Student: The target's very first residue, a methionine, lies in the binding site. The target is an OmpA-like domain-containing protein from Mycolicibacterium diernhoferi: MIAELVKELKACPQARVSITGHTDDTVADAAGIELSARQAKAVADAFIRQGVSADRVTSSGAGATEPIAGNDTEAGRAQNRRVEITVS

The starting binder is a nanobody, numbered sequentially along its chain: QVQLQESGGGLVQAGGSLRLSCAASERTFDFRYRGWFRQAPGREREFLAQISLSGRTLYYAESVKDRTTISRDNAKNTVYLEMNNLNADDTGIYFCAADLDGSRKEPGEMDYWGQGTQVTVSS

Predicted structure:
Amino acid sequence: MIAELVKELKACPQARVSITGHTDDTVADAAGIELSARQAKAVADAFIRQGVSADRVTSSGAGATEPIAGNDTEAGRAQNRRVEITVS
Amino acid sequence: QVQLQESGGGLVQAGGSLRLSCAASERTFDFRYRGWFRQAPGREREFLAQISLSGRTLYYAESVKDRTTISRDNAKNTVYLEMNNLNADDTGIYFCAADLDGSRKEPGEMDYWGQGTQVTVSS
């Protein structure tokens, strides 16, 4: 996923990328935010290693606060365990 | 009456790559999200990736993010899934799906689903 987005970001030097990590609700609030932040940072670091300027890349952890599916099934929890990438 | 049609499934060797396409039959509205799911035998349907209308917001399931790419071609009204380094656990039926208005109520709920395409990974 990263190499294709890096090509887009290099072709558009004013574009920025934001990475948000997400967990399901089985991880405690503070631990979930910390875990998702580390997951997002790992992706952000990969963009930077491939040559995207650090000031164009942001990362954060949302923990379980932004579900896109229900947390009462494993299928929904798996959907919530995700990385979100926004190119602006 | 939108229909989603997957193509590109079939037999793939382990370690190989998969490229699936999903064309929508009609363009009276743009979908808010288009996505890919799969279902292995005896397992629940699993989210893989989804992409927004503009192509600027992408979600990847944590479990596959490092070998998976979703993309779209708006001129062809088509979304694509690429997945590299396939193994036997990737065998299953792959579905494309679409969400029109962002109203998400249930896990993996989308407004429209394709019929699915079989992908089989051989050793």
């Amino acid at each position: 996923m990263i190499a294709e987005l890096v090509k887009e970001l290099k072709a558009c030097p004013q574009a920025r990328v934001s990475i948000t990590g997400h967990t399901d609700d089985t991880v405690a609030d503070a631990a979930g935010i910390e875990l998702s932040a580390r997951q997002a940072k790992a992706v952000a670091d990969a963009f930077i290693r491939q040559g995207v300027s650090a000031d164009r890349v942001t990362s954060s952890g949302a923990g379980a606060t932004e579900p896109i599916a229900g947390n009462d099934t494993e299928a929904g929890r798996a959907q919530n365990r995700r990385v979100e990438i926004t190119v602006s | 009456q939108v229909q989603l049609q997957e193509s590109g499934g079939g037999l793939v060797q382990a370690g190989g790559s998969l490229r699936l396409s999903c064309a929508a039959s009609e363009r009276t509205f743009d979908f808010r999200y288009r996505g890919w799911f799969r279902q292995a035998p005896g397992r629940e349907r699993e989210f893989l990736a989804q992409i927004s209308l503009s192509g600027r917001t992408l979600y990847y399931a944590e479990s596959v993010k490092d070998r998976t790419t979703i993309s779209r071609d708006n001129a062809k009204n088509t979304v694509y899934l690429e997945m590299n380094n396939l193994n036997a656990d990737d065998t299953g039926i792959y579905f494309c799906a679409a969400d029109l208005d962002g109203s998400r109520k249930e896990p993996g709920e989308m407004d429209y689903w394709g019929q699915g395409t079989q992908v089989t990974v051989s050793s």

What meets that methionine?

Tutor: Binder framework residues Y60, K65 and T69 gather around it, while CDR2 runs along the target strand ending near V87. All structures and binding effects here come from computational prediction, not laboratory measurement.

Student: How would R56M change the binder's engagement with the target?

Tutor: It strengthens predicted engagement. In CDR2, methionine gives up arginine's extra hydrogen bond to the backbone of target V87 but keeps the backbone pairing and packing there. Perhaps arginine's long, positive side chain suits this spot poorly. This mutant becomes the parent sequence.

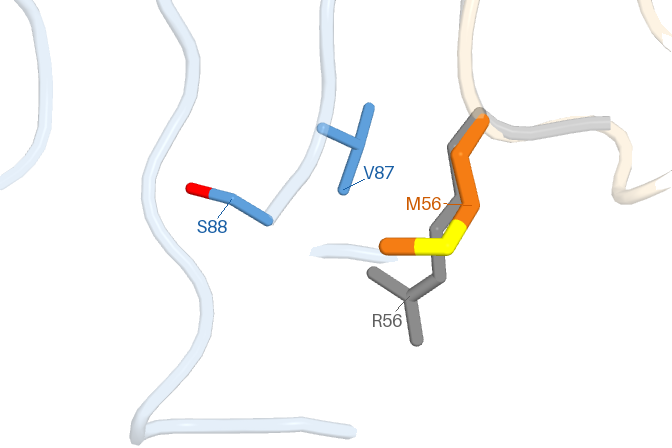
R56M near target V87 and S88, with the old side chain gray, the new one orange and target residues blue. These views use one predicted model apiece and draw its polar contacts as dashes; only those that persist from model to model count as bonds in the text.

Student: Is the effect of M56N on affinity positive, negative, or null?

Tutor: About null, as modelled. Asparagine stops packing against target V87 but retains the backbone hydrogen bond, which may matter more. Binder P107 also gains contact with target A69. M56 stays.

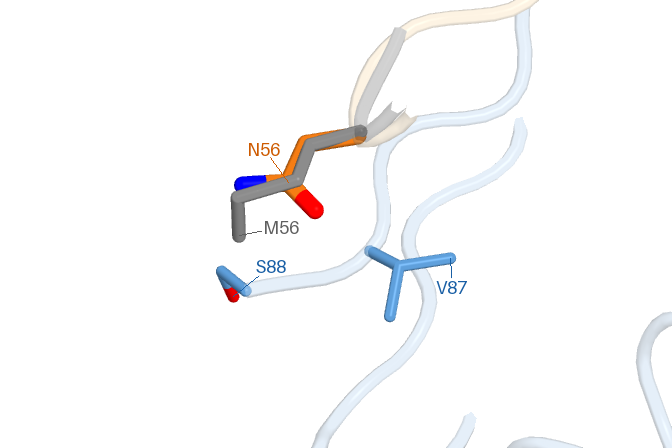
M56N beside target V87 and S88.

Student: How does P107S look for binding?

Tutor: Unremarkable, with predicted binding much the same. This CDR3 proline only grazes target A69, and serine finds no lasting partner. Binder E62 loses its hydrogen bond to target Q39. The parent sequence stands.

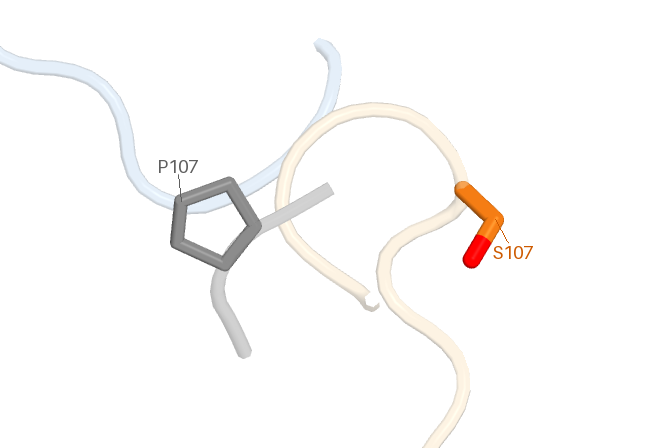
P107S, with the old binder overlaid on the new pose and no target residue close enough to draw.

Student: How would P107L alter engagement?

Tutor: It leaves computed engagement about unchanged. Leucine makes no stable contact either, and proline's faint touch on target A69 seems little to lose. Proline stays.

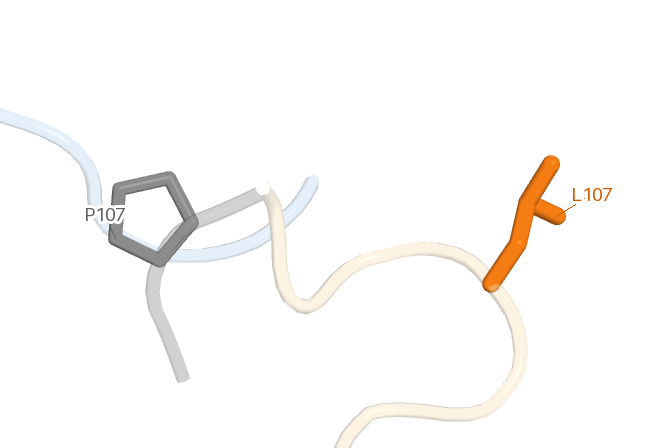
P107L, with the old binder overlaid on the new pose and no target residue within drawing range.

Student: Which way does Y59G move affinity?

Tutor: The predicted effect is strongly negative. The CDR2 tyrosine rests against target I68 and E84; with glycine, no reliable binding arrangement emerges. Glycine probably both removes that packing and loosens the binder's strand. The mutation is dropped.

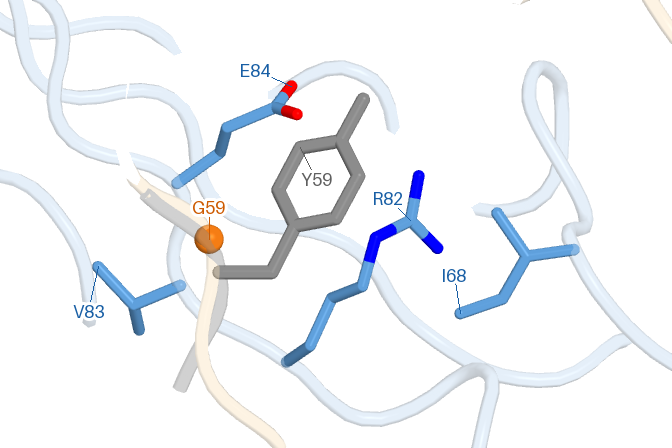
Y59G with target I68, R82, V83 and E84.

Student: What is the outlook for Y59V?

Tutor: Promising: modelled binding improves. Valine keeps contact with target E84 and exchanges I68 for R82. Its compact, branched shape favors strand structure and may fit better against those long side chains. V59 joins the parent sequence.

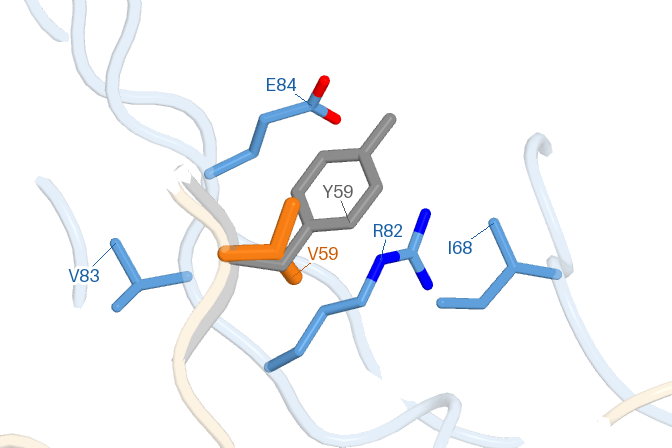
Y59V with target I68, R82, V83 and E84.

Student: How would T57I with P107A change engagement?

Tutor: They greatly weaken predicted engagement, and the binder docks differently. Position 57 in CDR2 moves from target E84 to M1, and position 107 from target A69 to K7. Neither mutation can be blamed separately, and neither is kept.

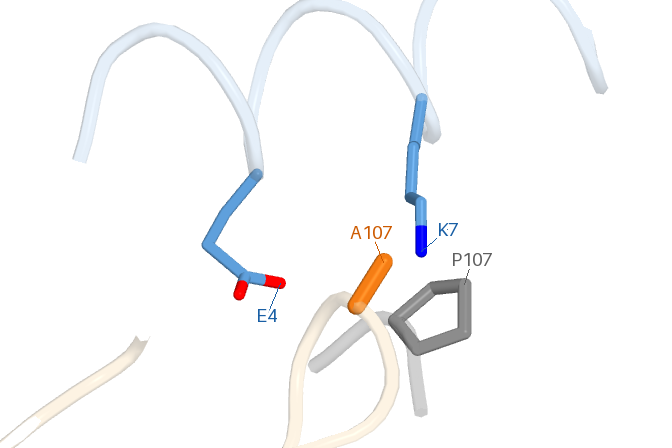
P107A near target E4 and K7, with the old binder overlaid on the new pose.

Student: Is the effect of P107F with G108Q positive, negative, or null?

Tutor: Positive for predicted affinity. Where proline met only target A69, phenylalanine covers the loop of P67, I68, A69 and G70. Glycine merely brushed target I68, A69 and Q79, whereas glutamine forms a backbone-to-backbone hydrogen bond with I68. A broad ring plausibly suits this mostly nonpolar loop, though the pair shares the credit. Both enter the parent sequence.

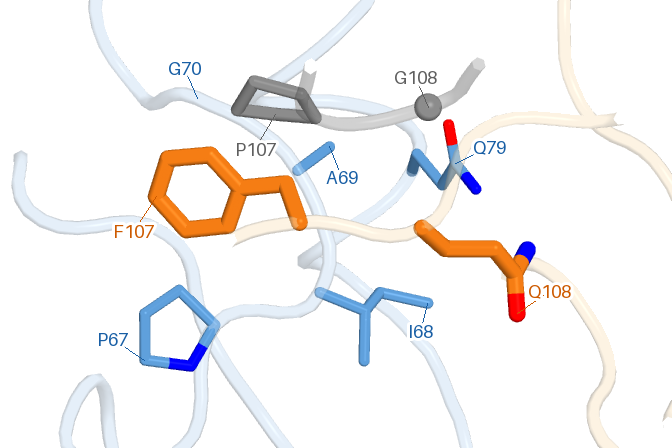
P107F and G108Q with target P67, I68, A69, G70 and Q79.

Student: How does F107Y look?

Tutor: Computed binding hardly moves. Tyrosine covers the same target loop, so the hydroxyl appears tolerated but unnecessary. Elsewhere, binder E44 gains a hydrogen bond to the backbone of target A75. F107 stays.

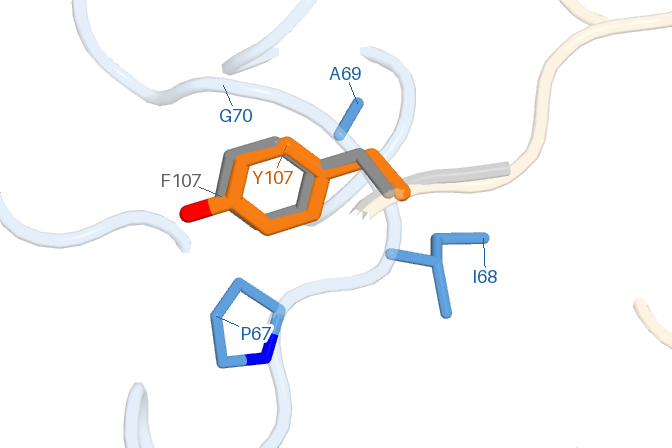
F107Y against target P67, I68, A69 and G70.

Student: What would M56D with L58Y do to engagement?

Tutor: They leave it about level in the prediction. Aspartate loses methionine's packing on target V87 and S88, while tyrosine adds packing on the target's helical L5. The CDR2 backbone bonds to V87 and I85 persist, and binder T57 gains a hydrogen bond to target T86. Neither mutation is adopted.

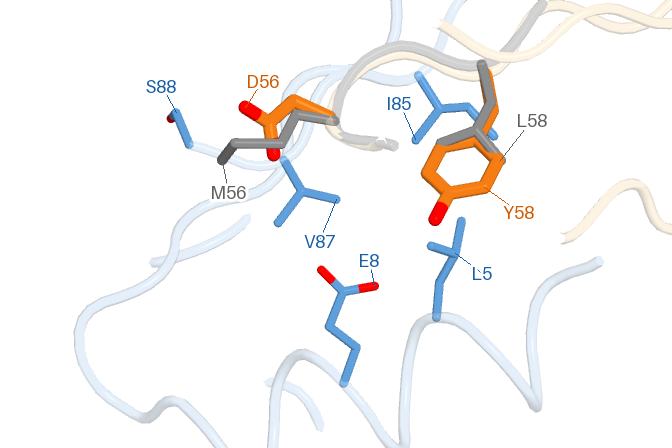
L58Y and M56D with target L5, E8, I85, V87 and S88.

Student: And the effect of L58R on affinity?

Tutor: Essentially null, as computed. Arginine keeps the backbone bond to target I85 and adds packing on L5 and a salt bridge with E8; binder T57 again bonds to target T86. However, binder E82 approaches the like-charged target E4, and binder M56 and T69 stop packing on target V87 and M1. These changes may cancel. L58 stays.

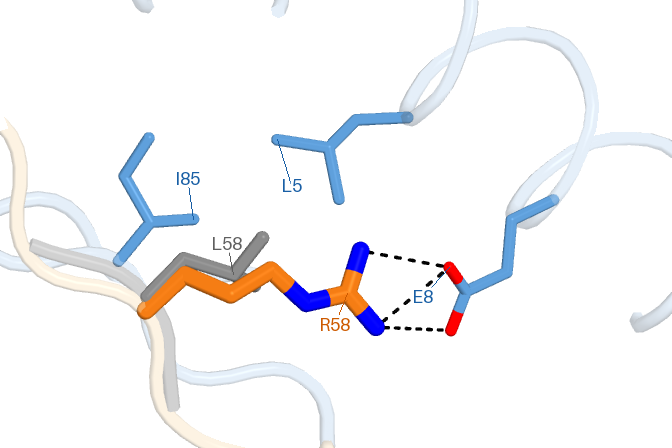
L58R with target L5, E8 and I85.

Student: How does F107A look for binding?

Tutor: Poor; predicted binding deteriorates. Coverage of target P67 through G70 shrinks to glancing contacts with A69, G70, G76 and Q79. Binder Q108 also loses its backbone bond to target I68, suggesting that the ring holds its neighbor in place. The parent sequence keeps F107.

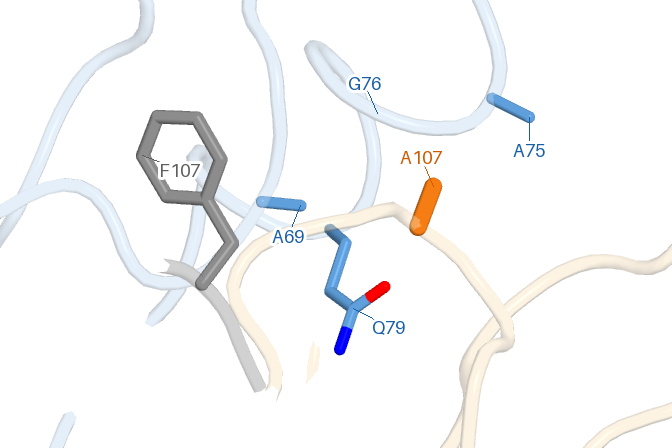
F107A near target A69, A75, G76 and Q79, with the old binder overlaid on the new pose.

Student: How would M56S affect engagement?

Tutor: Modelled engagement is about the same. Serine gives up packing on target V87 and S88, but the backbone bond to V87 survives, again suggesting that this packing is dispensable. M56 stays.

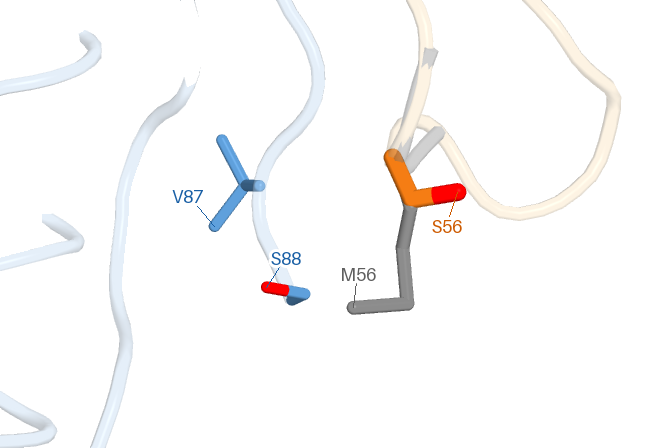
M56S beside target V87 and S88.

Student: Is L58F positive, negative, or null for affinity?

Tutor: Roughly null in the prediction. Phenylalanine preserves the backbone bond to target I85 and reaches L5. Binder E44 and T57 gain hydrogen bonds to target A75 and T86, respectively. The contacts do not explain why these additions bring no benefit. Leucine remains.

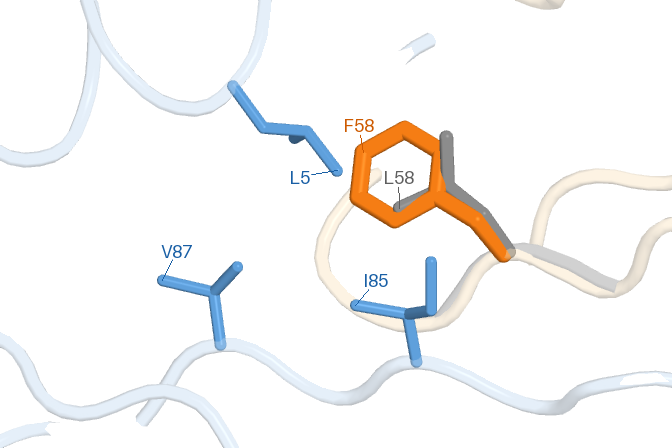
L58F with target L5, I85 and V87.

Student: How do T57D and L58T look together?

Tutor: Very poor: predicted binding falls sharply. In the parent sequence, T57 lies against target E84 and L58 pairs with the backbone of target I85; this mutant has no dependable docking arrangement. Aspartate might repel E84, but its effect cannot be separated from threonine's. Both are discarded.

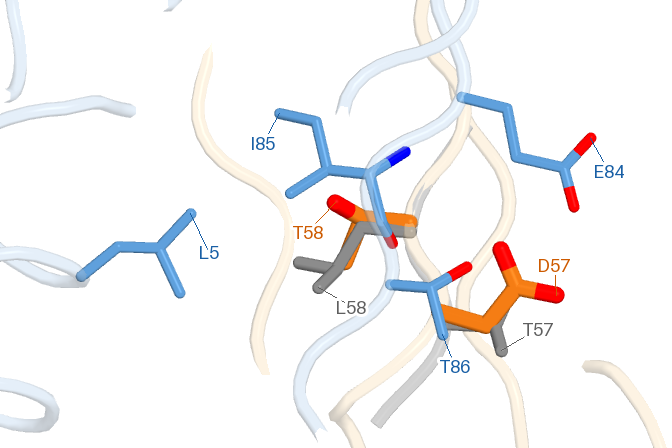
T57D and L58T near target L5, E84, I85 and T86, with the mutant overlaid on the earlier design's pose.

Student: Would M56Q change engagement?

Tutor: Hardly, by prediction. Glutamine holds the backbone bond to target V87 without methionine's packing on V87 and S88, and binder E44 gains a hydrogen bond to the backbone of target A75. The parent sequence is unchanged.

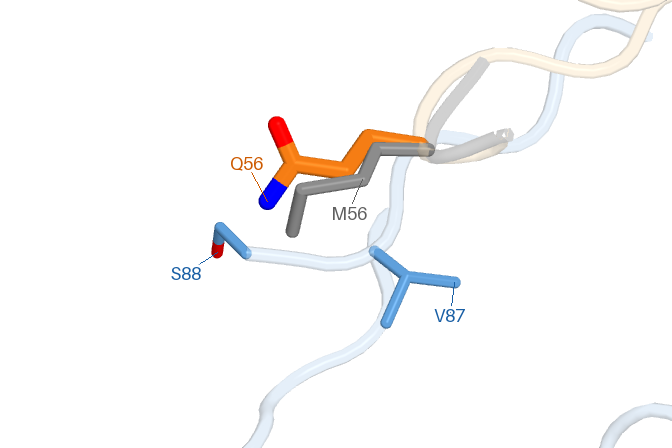
M56Q beside target V87 and S88.

Student: Which way does Q108S move affinity?

Tutor: The computed effect is negative. Serine loses the backbone bond to target I68 and finds no steady replacement, while binder F107 comes away from target P67, A69 and G70. Binder E106 picks up A69, but binder R104 nears the like-charged target R82. Since serine has the same backbone atoms, glutamine's side chain probably helps shape CDR3. Q108 stays.

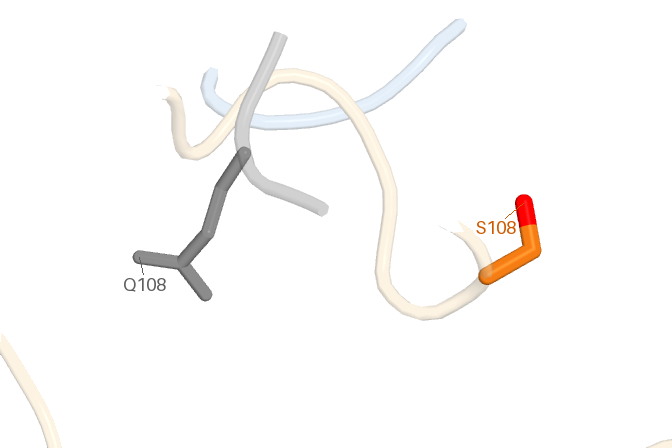
Q108S, with the old binder overlaid on the new pose and no target residue near enough to draw.

Student: Which design is best overall?

Tutor: The one carrying R56M, Y59V, P107F and G108Q, with a confidently modelled interface and far better predicted binding than the start: QVQLQESGGGLVQAGGSLRLSCAASERTFDFRYRGWFRQAPGREREFLAQISLSGMTLVYAESVKDRTTISRDNAKNTVYLEMNNLNADDTGIYFCAADLDGSRKEFQEMDYWGQGTQVTVSS

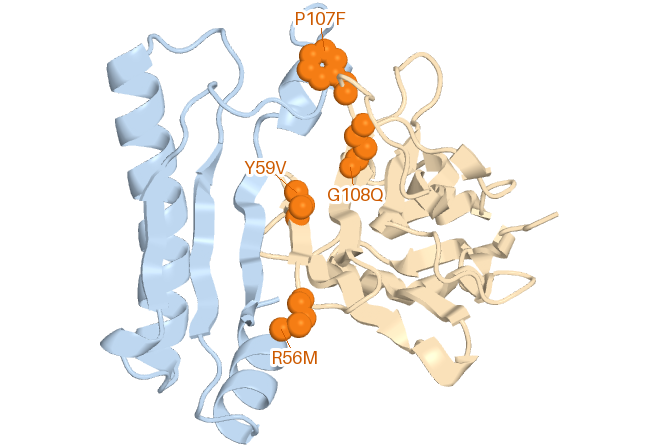
The final complex, with the target pale blue, the binder pale orange and side chains that differ from the start as orange spheres.

Student: So what does this target want from a binder?

Tutor: The predictions favor backbone pairing along its strand: binder 56 with V87, 58 with I85, and 60 with V83. Framework Y60, K65, T68 and T69 hold target M1, while binder E62 meets target Q39 and R81, and binder E44 and F47 meet target A75 and Q79. Those framework residues are never varied, so their preferences remain open.

For side chains, the predictions favor compact valine at 59, against target R82 and E84, and an aromatic ring at 107, over target P67 through G70, supported by glutamine at 108. Position 56 accepts methionine or several polar residues, with arginine less favored. Position 58 tolerates leucine, aromatics or arginine, without benefiting from the extra contacts.

They disfavor glycine at 59 and shrinking either partner in the 107 and 108 pair. Threonine at 57 looks safest left alone, since both mutants replacing it fare far worse, although each carries a second mutation.